# Fitting a nanobody to ribosomal protein uL30

An arginine in a loop is the landmark of this site on large ribosomal subunit protein uL30. Its side chain offers both a charged tip for salt bridges and a hydrocarbon stem for packing. Nearby helices and the target's terminal phenylalanine complete the surface.

Target sequence: MTYLVIRVRSDRGVTKKIRDTMAMLNLTKVNHAVLVPKNPSYDGMLQKVKDYVTWGEVETDTISALIRERGKMMGDRPVTDSDVKSNSDHSSIDSLSKAISSGESTTKDVEGMKPVFRLHPPRGSKGWGGIKRAYSVGGALGFRDEGISELAARMF

Starting nanobody (VHH): EVQLVESGGGLVQPGRSLTLSCAASGFISRDSLLGWYRQAPGKQRELVALIIKSLIIYADSVKGRFTISRDNAKNSIYLQMNSLRPEDTALYYCAKDTRDDLLGRDDEYFYWGQGTQVTVSS

Here is the predicted structure of the unmutated complex.
């Protein structure tokens, strides 16, 4: 199982510990997103940065669209099915995305693929909304489970 | 300003199909965020489907039964609704994003249509 993690808040006033954890996640700018495995190590990292990110579990269809629309190879060119076939054990973006969804692969398994997805700010009403409050109380931060896919759609 | 006009609603029996259409007065493109929302009496407006670029998102309650599509040349958005259930009864709204800027807050909204009523009843 895999999380999509999106950075919501900037570095203003951030401790070194949180900044270093964000850098380890490749989340150095607002609206950047990463796919990370669901495991205790990443759960711990997400708890450390929970006041700056939002995340939830994503399925194959969302991962596939994310890679097709926002995935970049080194040199900032779009990821194609050929790139995946030539640079990994997977035959296509769809097969890679299925493996990522189950936790069997990561984007690192594609040679030359950048680990970060640069997204647009959320479209629709209110943009990010409450960037200093948790999603559970009407804000933008923290775990939003299945709500992450809707958010991702508003950020393409 | 964009105006959205929904059509195709009506009264149908459970298990039947309807196609909703939404005509937009403004330009729509692959980059436009388009969607359908619905509101049942006494409930909050809820997502039915969104489409932008290669991503389509459906609410869990409609997955496998509803299909969103668009025809950019006709500035139109569609919702094919199959296997309709009484709980699908609602006023259905077409939605389109109002802007494509990087820092939307508070003032960023969808354009909304007037809605078209769908009633699923024996």
């Amino acid at each position: 199982m895999t999380y999509l993690v999106i950075r919501v808040r900037s570095d203003r006033g951030v401790t070194k510990k949180i900044r270093d954890t964000m850098a380890m996640l490749n989340l150095t700018k607002v609206n950047h997103a990463v796919l990370v495995p669901k495991n205790p190590s990443y759960d711990g990292m997400l708890q450390k940065v929970k006041d700056y990110v939002t995340w939830g579990e994503v399925e194959t269809d969302t991962i596939s669209a994310l890679i097709r629309e926002r995935g970049k190879m080194m040199g900032d060119r779009p990821v194609t099915d050929s790139d995946v076939k030539s640079n990994s054990d997977h035959s296509s973006i769809d097969s890679l995305s299925k493996a990522i969804s189950s936790g069997e692969s990561t984007t690192k398994d594609v040679e030359g693929m950048k680990p970060v997805f640069r997204l647009h700010p959320p479209r629709g009403s209110k943009g990010w909304g409450g960037i200093k409050r948790a999603y559970s109380v009407g804000g933008a931060l923290g775990f939003r489970d299945e709500g992450i896919s809707e958010l991702a759609a508003r950020m393409f | 300003e964009v105006q959205l006009v929904e059509s195709g609603g009506g009264l149908v029996q459970p298990g039947r199909s309807l196609t909703l259409s939404c005509a937009a007065s403004g330009f729509i493109s692959r980059d436009s965020l388009l969607g359908w929302y619905r509101q049942a009496p006494g409930k909050q407006r809820e997502l039915v489907a969104l489409i932008i670029k290669s991503l389509i998102i459906y609410a869990d309650s409609v997955k496998g039964r509803f299909t969103i599509s668009r025809d950019n040349a006709k500035n139109s958005i569609y919702l094919q609704m199959n296997s309709l259930r009484p709980e699908d009864t609602a006023l259905y709204y077409c939605a389109k994003d109002t802007r494509d800027d990087l820092l939307g807050r508070d003032d960023e909204y969808f354009y909304w249509g007037q809605g078209t009523q769908v009633t699923v009843s024996s």

The structures and binding effects described here are model predictions, and experiments might show otherwise. Residues are numbered sequentially along each chain, not by an antibody scheme.

At the start, the target's arginine, Arg123, meets binder Leu33 in CDR1 and forms a salt bridge with binder Asp97 in CDR3. The remaining binding loop, CDR2, lies across target Glu69, Ser149, Ala153 and Phe156. Each variant is built on the running best and compared with it, and every swap is in the binder.

## The surface around target Arg123 and Phe156

What follows from p.Leu33Val + p.Leu102Phe, a shorter side chain in CDR1 and an aromatic one in CDR3?

Prediction: The pair is computed to be unfavorable, so the starting design stays. Binder Leu33 rests against target Arg123 and Arg154, while Leu102 has no lasting partner. The variant cannot be placed reliably on the target. Valine may be too short to reach the arginines, though the two swaps cannot be judged separately.

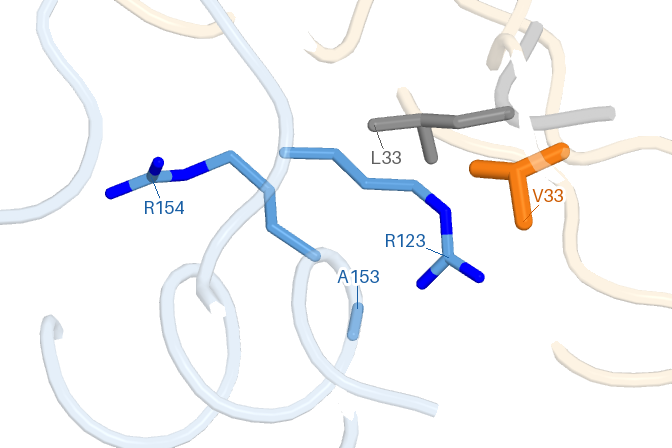
The p.Leu33Val swap near target Arg123, Ala153 and Arg154, with the old side chain gray, the new one orange and target residues blue. In every panel, a dashed line is a polar contact in that particular model; the discussion ignores those that don't recur across predictions.

What if two CDR2 side chains each lose a carbon, in p.Ile52Val + p.Ile57Val?

Prediction: Binding is predicted to improve greatly, and this becomes the running best. Binder Val52 keeps isoleucine's contacts with target Ala153 and Phe156. Binder Val57 still meets target Ser149 and now reaches Glu150 too. Since a smaller residue gains a neighbor, the loop may be settling closer to the helix, but either swap could be responsible.

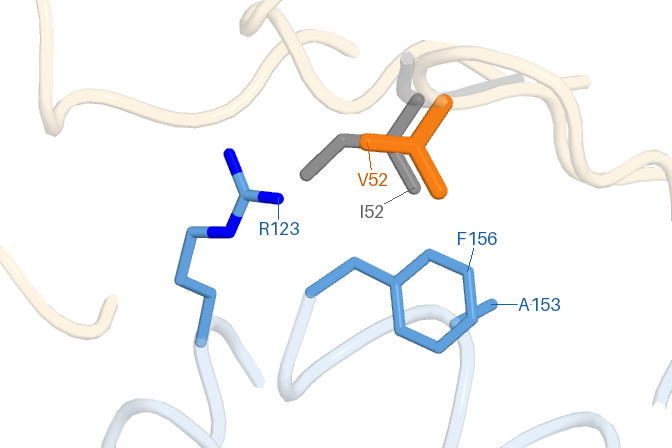
The p.Ile52Val swap beside target Arg123, Ala153 and Phe156.

How does the interface take p.Val52Thr + p.Asp97Glu + p.Phe110Tyr, spanning CDR2 and CDR3?

Prediction: These swaps are predicted to impair binding severely, and no dependable bound structure emerges. Threonine puts a hydroxyl where binder Val52 meets nonpolar target Ala153 and Phe156. Glutamate lengthens the side chain that pairs with target Arg123, and tyrosine adds a hydroxyl to the ring against target Gly124. Any of these modest changes might disturb a close fit.

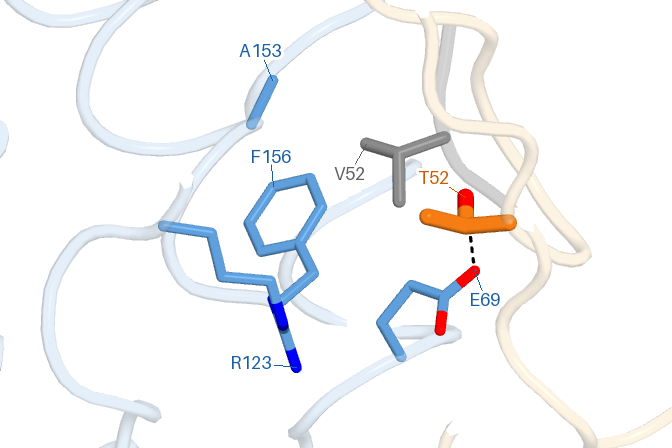
The p.Val52Thr swap with target Glu69, Arg123, Ala153 and Phe156.

Suppose CDR1 gains a ring and CDR3 gives one up: what does p.Leu33Phe + p.Phe110Met do?

Prediction: The exchange is computed to be strongly unfavorable. Phenylalanine may crowd target Arg123 and Arg154 where leucine fits, and flexible methionine may replace the flat ring on target Gly124 poorly. Both ideas are inferences, because the variant's position on the target is uncertain.

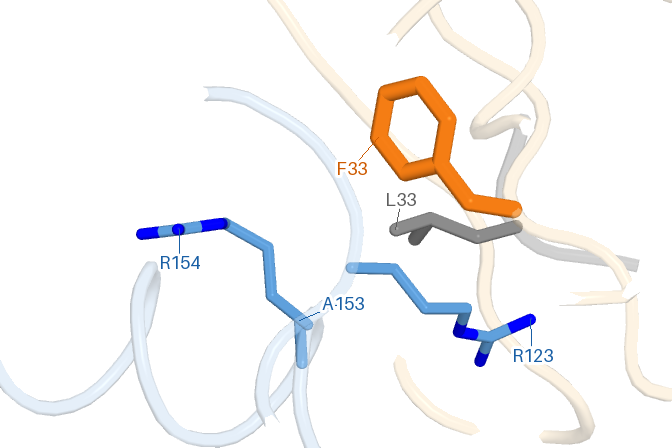
The p.Leu33Phe swap, with the variant laid onto the earlier design's pose, near target Arg123, Ala153 and Arg154.

What about leucine in both CDR2 and CDR3, through p.Val52Leu + p.Arg99Leu?

Prediction: The two leucines are predicted to impair binding greatly, leaving no trustworthy complex. In the running best, binder Arg99 lies against target His120 and Arg123 despite sharing the latter's charge. Leucine removes that repulsion but may sacrifice the packing. At binder position 52, it branches differently from valine and might sit awkwardly on target Ala153 and Phe156.

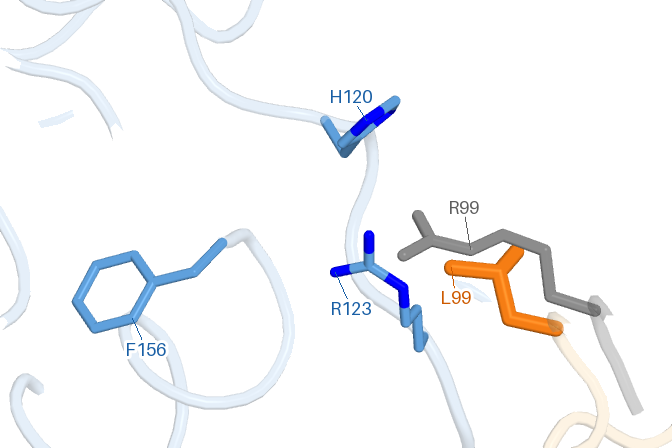
The p.Arg99Leu swap near target His120, Arg123 and Phe156.

## Charged side chains on the target's helices and loop

What happens when a longer polar residue enters CDR2, in p.Ser54Gln?

Prediction: This swap is computed to be unfavorable. Binder Ser54 sits against target Glu69 and hydrogen-bonds to it, partly through backbone atoms. Glutamine gives up those bonds and leans on target Arg68, which suggests it is too long for serine's niche. A new salt bridge from binder Lys63 to target Glu59 does not make up the difference.

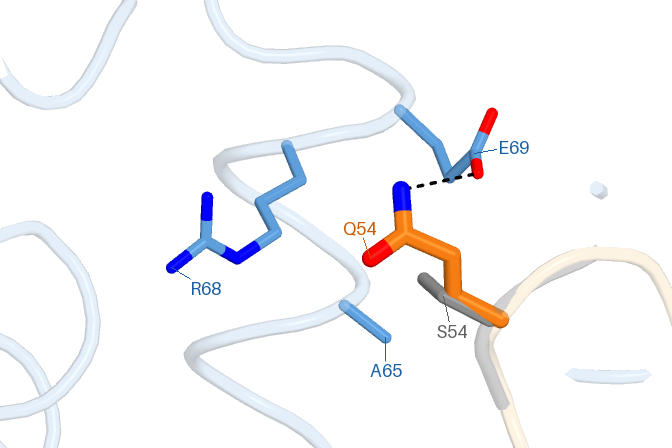
The p.Ser54Gln swap beside target Ala65, Arg68 and Glu69.

How does a negative charge in CDR1 fare, with p.Leu33Glu?

Prediction: On its own, the swap is predicted to impair binding severely. Glutamate looks like a natural partner for target Arg123 and Arg154, yet no reliable bound arrangement remains. Leucine probably supplies nonpolar packing against the arginines that an opposite charge cannot replace.

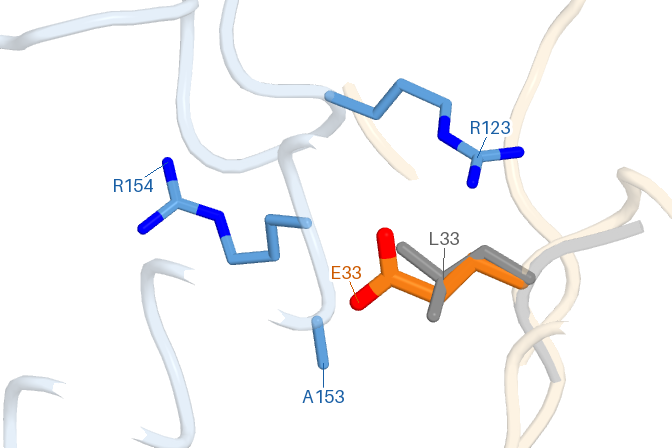
The p.Leu33Glu variant laid onto the earlier design's pose, with target Arg123, Ala153 and Arg154.

And the opposite exchange in CDR3, p.Glu108Leu?

Prediction: Leucine here is computed to be favorable and joins the running best. Binder Glu108 has a backbone-to-backbone hydrogen bond with target Gly124 and rests on Lys126, whereas Leu108 only grazes target Pro122 and the stretch from Gly124 to Gly127. Those light contacts hardly explain the gain. Binder Phe110 now also meets target Arg123, so the benefit may come from a shift in CDR3.

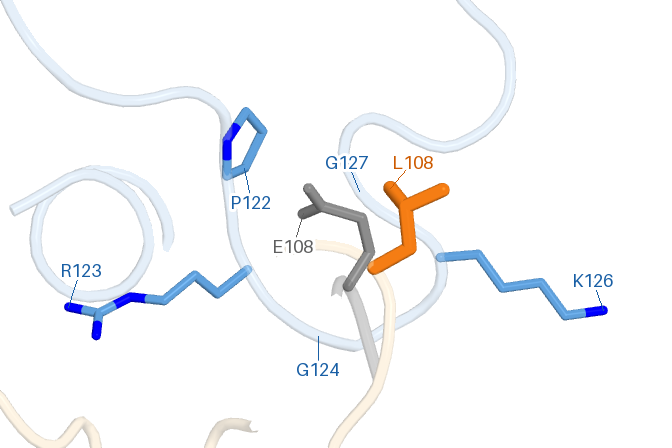
The p.Glu108Leu swap along target Pro122, Arg123, Gly124, Lys126 and Gly127.

What comes of rearranging the positive charges of CDR2 and CDR3, in p.Lys53Trp + p.Val57Lys + p.Arg99Ile?

Prediction: The combination is computed to be highly unfavorable, with no convincing placement on the target. It removes like-charge pairings between binder Lys53 and target Arg70, and between binder Arg99 and target Arg123. However, it also brings a bulky ring to target Glu69 and a long, charged chain to valine's seat on target Ser149 and Glu150. Poor fit may outweigh any electrostatic relief.

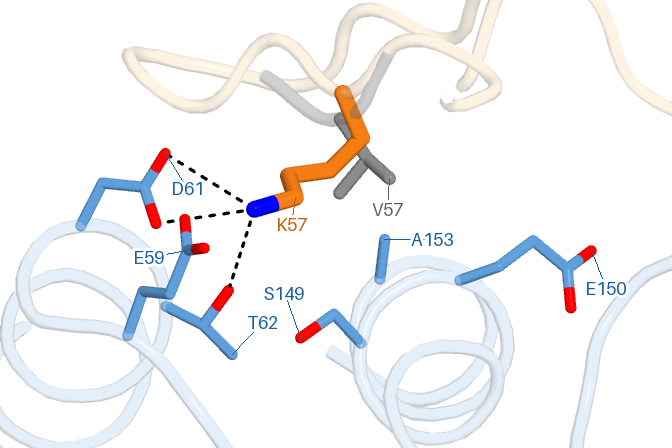
The p.Val57Lys swap among target residues including Asp61, Ser149, Glu150 and Ala153.

Where does p.Ser54Glu + p.Arg99Trp lead, with an acid in CDR2 and a large ring in CDR3?

Prediction: Together they are predicted to impair binding greatly. Binder Glu54 loses serine's hydrogen bonds to target Glu69, which may repel it, and only brushes target Arg68. Binder Trp99 lies on target His120 instead of Arg123, and binder Val52 parts from target Phe156.

There are gains too, apparently insufficient. Binder Lys53 trades its closeness to target Arg70 for a salt bridge with Glu69, and binder Leu108 makes a backbone hydrogen bond with target Ser125.

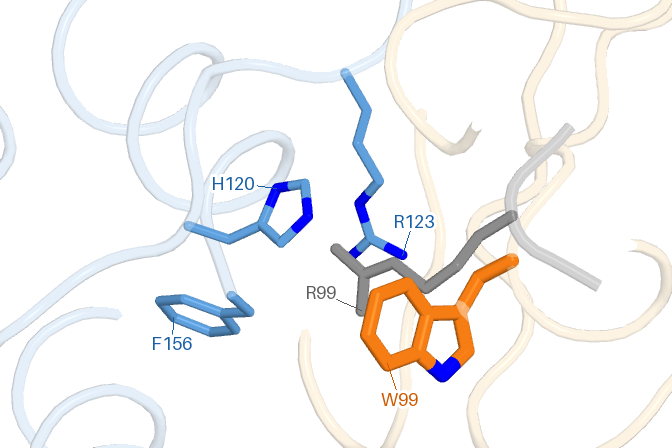
The p.Arg99Trp swap with target His120, Arg123 and Phe156.

What if serine leaves CDR2 and appears in CDR3, as in p.Ser54Tyr + p.Asp107Ser?

Prediction: This variant is computed to be strongly unfavorable. Binder Ser107 settles against target Arg123, which aspartate only skims, but binder Tyr54 loses the hydrogen bonds to target Glu69 and scarcely meets it. As with glutamine and glutamate, size at position 54 is a plausible cause.

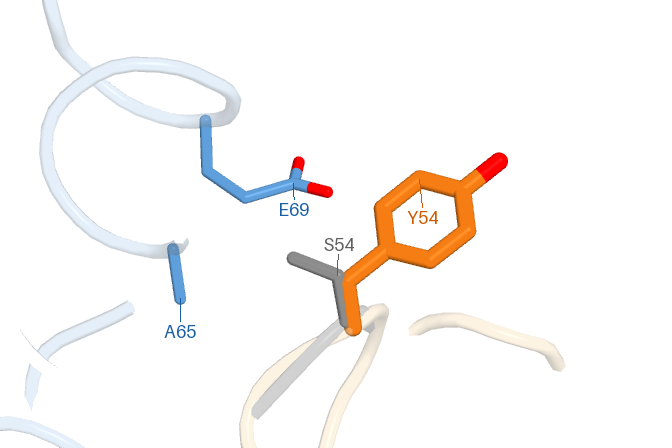
The p.Ser54Tyr swap next to target Ala65 and Glu69.

## CDR3 and its neighboring loops

What does stiffening CDR3 with p.Gly104Pro do?

Prediction: Proline is predicted to impair binding. Neither residue holds a contact with the target, yet binder Phe110 loses its packing against target Arg123. Proline restricts a backbone that glycine leaves free, so the effect may travel along the loop.

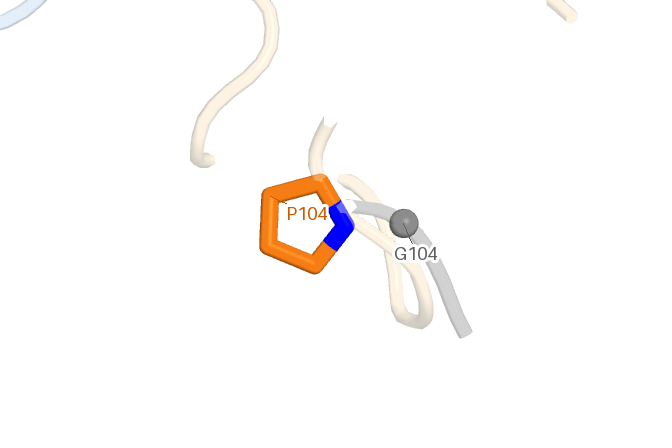
The p.Gly104Pro swap, with no target residue close enough to be drawn.

How does p.Lys53Leu + p.Leu108Glu + p.Phe110Asn turn out, making CDR2 less polar and CDR3 more so?

Prediction: The set is computed to be unfavorable. Binder Leu53 keeps contact with target Glu69 and adds Phe156, while binder Leu33 and Ser54 gain packing against target Ala153 and Glu69, respectively. But binder positions 108 and 110 let go of the target loop, and Asp97 loses its salt bridge to target Arg123. The losses in CDR3 seem to outweigh the gains elsewhere.

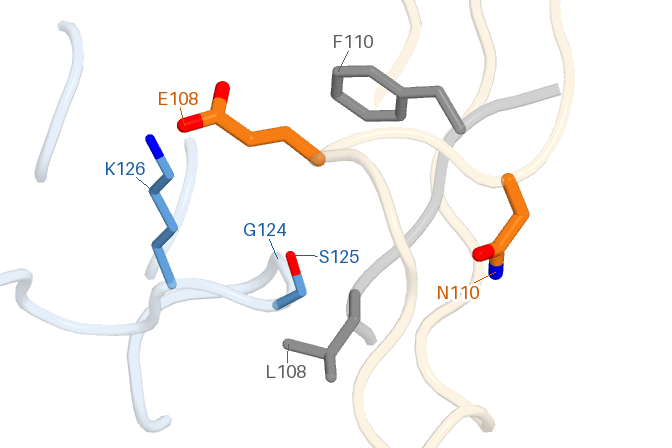
The p.Leu108Glu + p.Phe110Asn swaps, with the old binder laid onto the new pose, near target Gly124, Ser125 and Lys126.

What should we expect from p.Leu33Glu + p.Asp107Trp + p.Leu108Ser, across CDR1 and CDR3?

Prediction: These swaps are predicted to impair binding severely, and the bound geometry is unresolved. Binder Asp107 and Leu108 touch the target loop only lightly, whereas Leu33 lies against target Arg123 and Arg154. Glutamate at 33 is damaging alone and could account for the result, so we learn little about its companions.

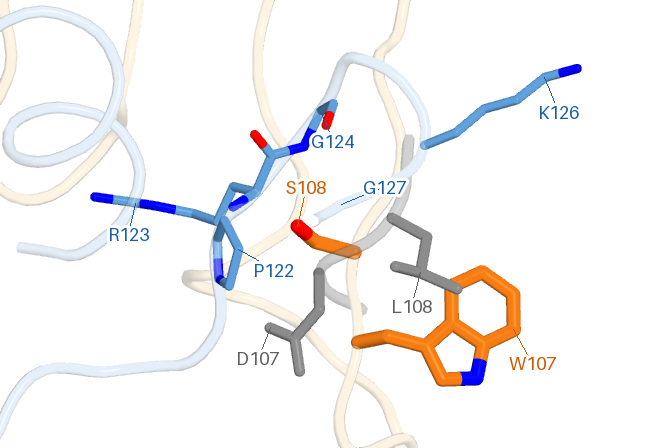
The p.Asp107Trp + p.Leu108Ser swaps, with the variant laid onto the earlier design's pose, near target Pro122, Arg123, Gly124, Lys126 and Gly127.

What if leucines in CDR2 and CDR3 become aromatic, in p.Leu50Phe + p.Leu108Phe?

Prediction: The enlargement is computed to be very unfavorable. Binder Leu50 just reaches target Glu150, Ala153 and Arg154, and Leu108 skims the target loop. With both rings present, no credible complex appears. A light contact, it seems, need not mean there is room to fill.

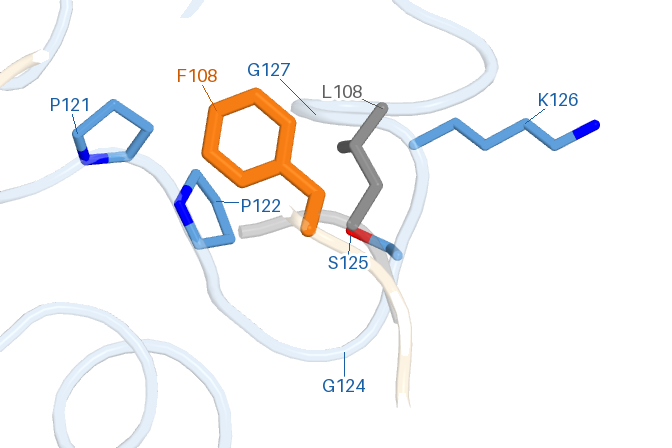
The p.Leu108Phe swap near target Pro121, Pro122 and Gly124 through Gly127.

What results from p.Ser54Gly + p.Thr98Arg + p.Leu102Pro, with glycine in CDR2 and arginine and proline in CDR3?

Prediction: The trio is predicted to improve binding and becomes the running best. None of the new residues holds a steady contact with the target, nor do the threonine and leucine being replaced. Serine's hydrogen bonds to target Glu69 disappear, but binder Lys53 now forms a salt bridge with Glu69 and is no longer close to target Arg70. Glycine may let CDR2 adjust, or the other swaps may shape CDR3; their contributions are not separated.

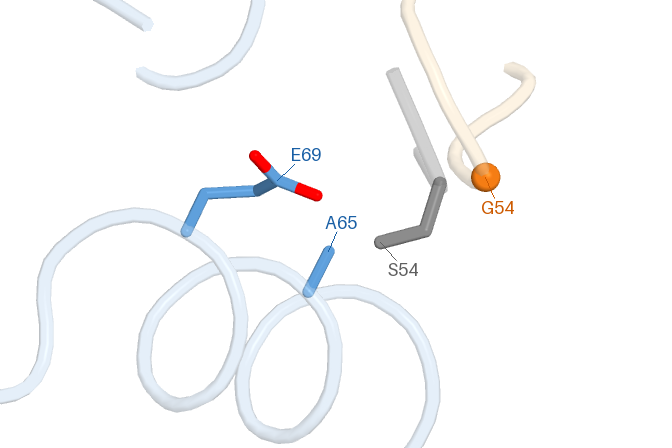
The p.Ser54Gly swap beside target Ala65 and Glu69.

## The whole interface

The overall best carries p.Ile52Val + p.Ser54Gly + p.Ile57Val + p.Thr98Arg + p.Leu102Pro + p.Glu108Leu. Together these are predicted to improve binding greatly over the start, and the interface is modelled with confidence.

Final sequence: EVQLVESGGGLVQPGRSLTLSCAASGFISRDSLLGWYRQAPGKQRELVALIVKGLIVYADSVKGRFTISRDNAKNSIYLQMNSLRPEDTALYYCAKDRRDDPLGRDDLYFYWGQGTQVTVSS

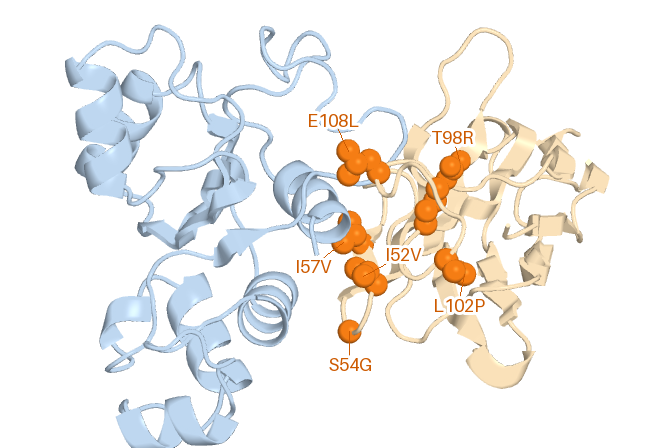
The whole final complex, with the target pale blue, the binder pale orange and side chains that differ from the start as orange spheres.

So what does this target want from a binder? Around target Arg123, the predictions favor packing combined with a salt bridge. Binder Leu33 and Phe110 provide nonpolar surfaces, Asp97 supplies the opposite charge, and Arg99 lies alongside while hydrogen-bonding to the backbone of target Phe156. Leucine is preferred to glutamate at binder position 108, where it ends up against target Pro121 with a backbone hydrogen bond to Gly124.

On the helices, the predictions favor compact aliphatic side chains. Binder Val52 and Leu55 cover target Ala153 and Phe156, Val57 meets target Ser149 and Glu150, and Leu50 rests on target Arg154. Near target Glu69, the favored arrangement is a small binder residue at 54, with Lys53 forming the salt bridge.

The clearest things to avoid in the binder, each computed as a single swap, are glutamate at 33, glutamine at 54 and proline at 104. Combined swaps also argue, less directly, against aromatic rings at 33, 50, 53, 54 and 108, and against replacing Arg99 or Phe110.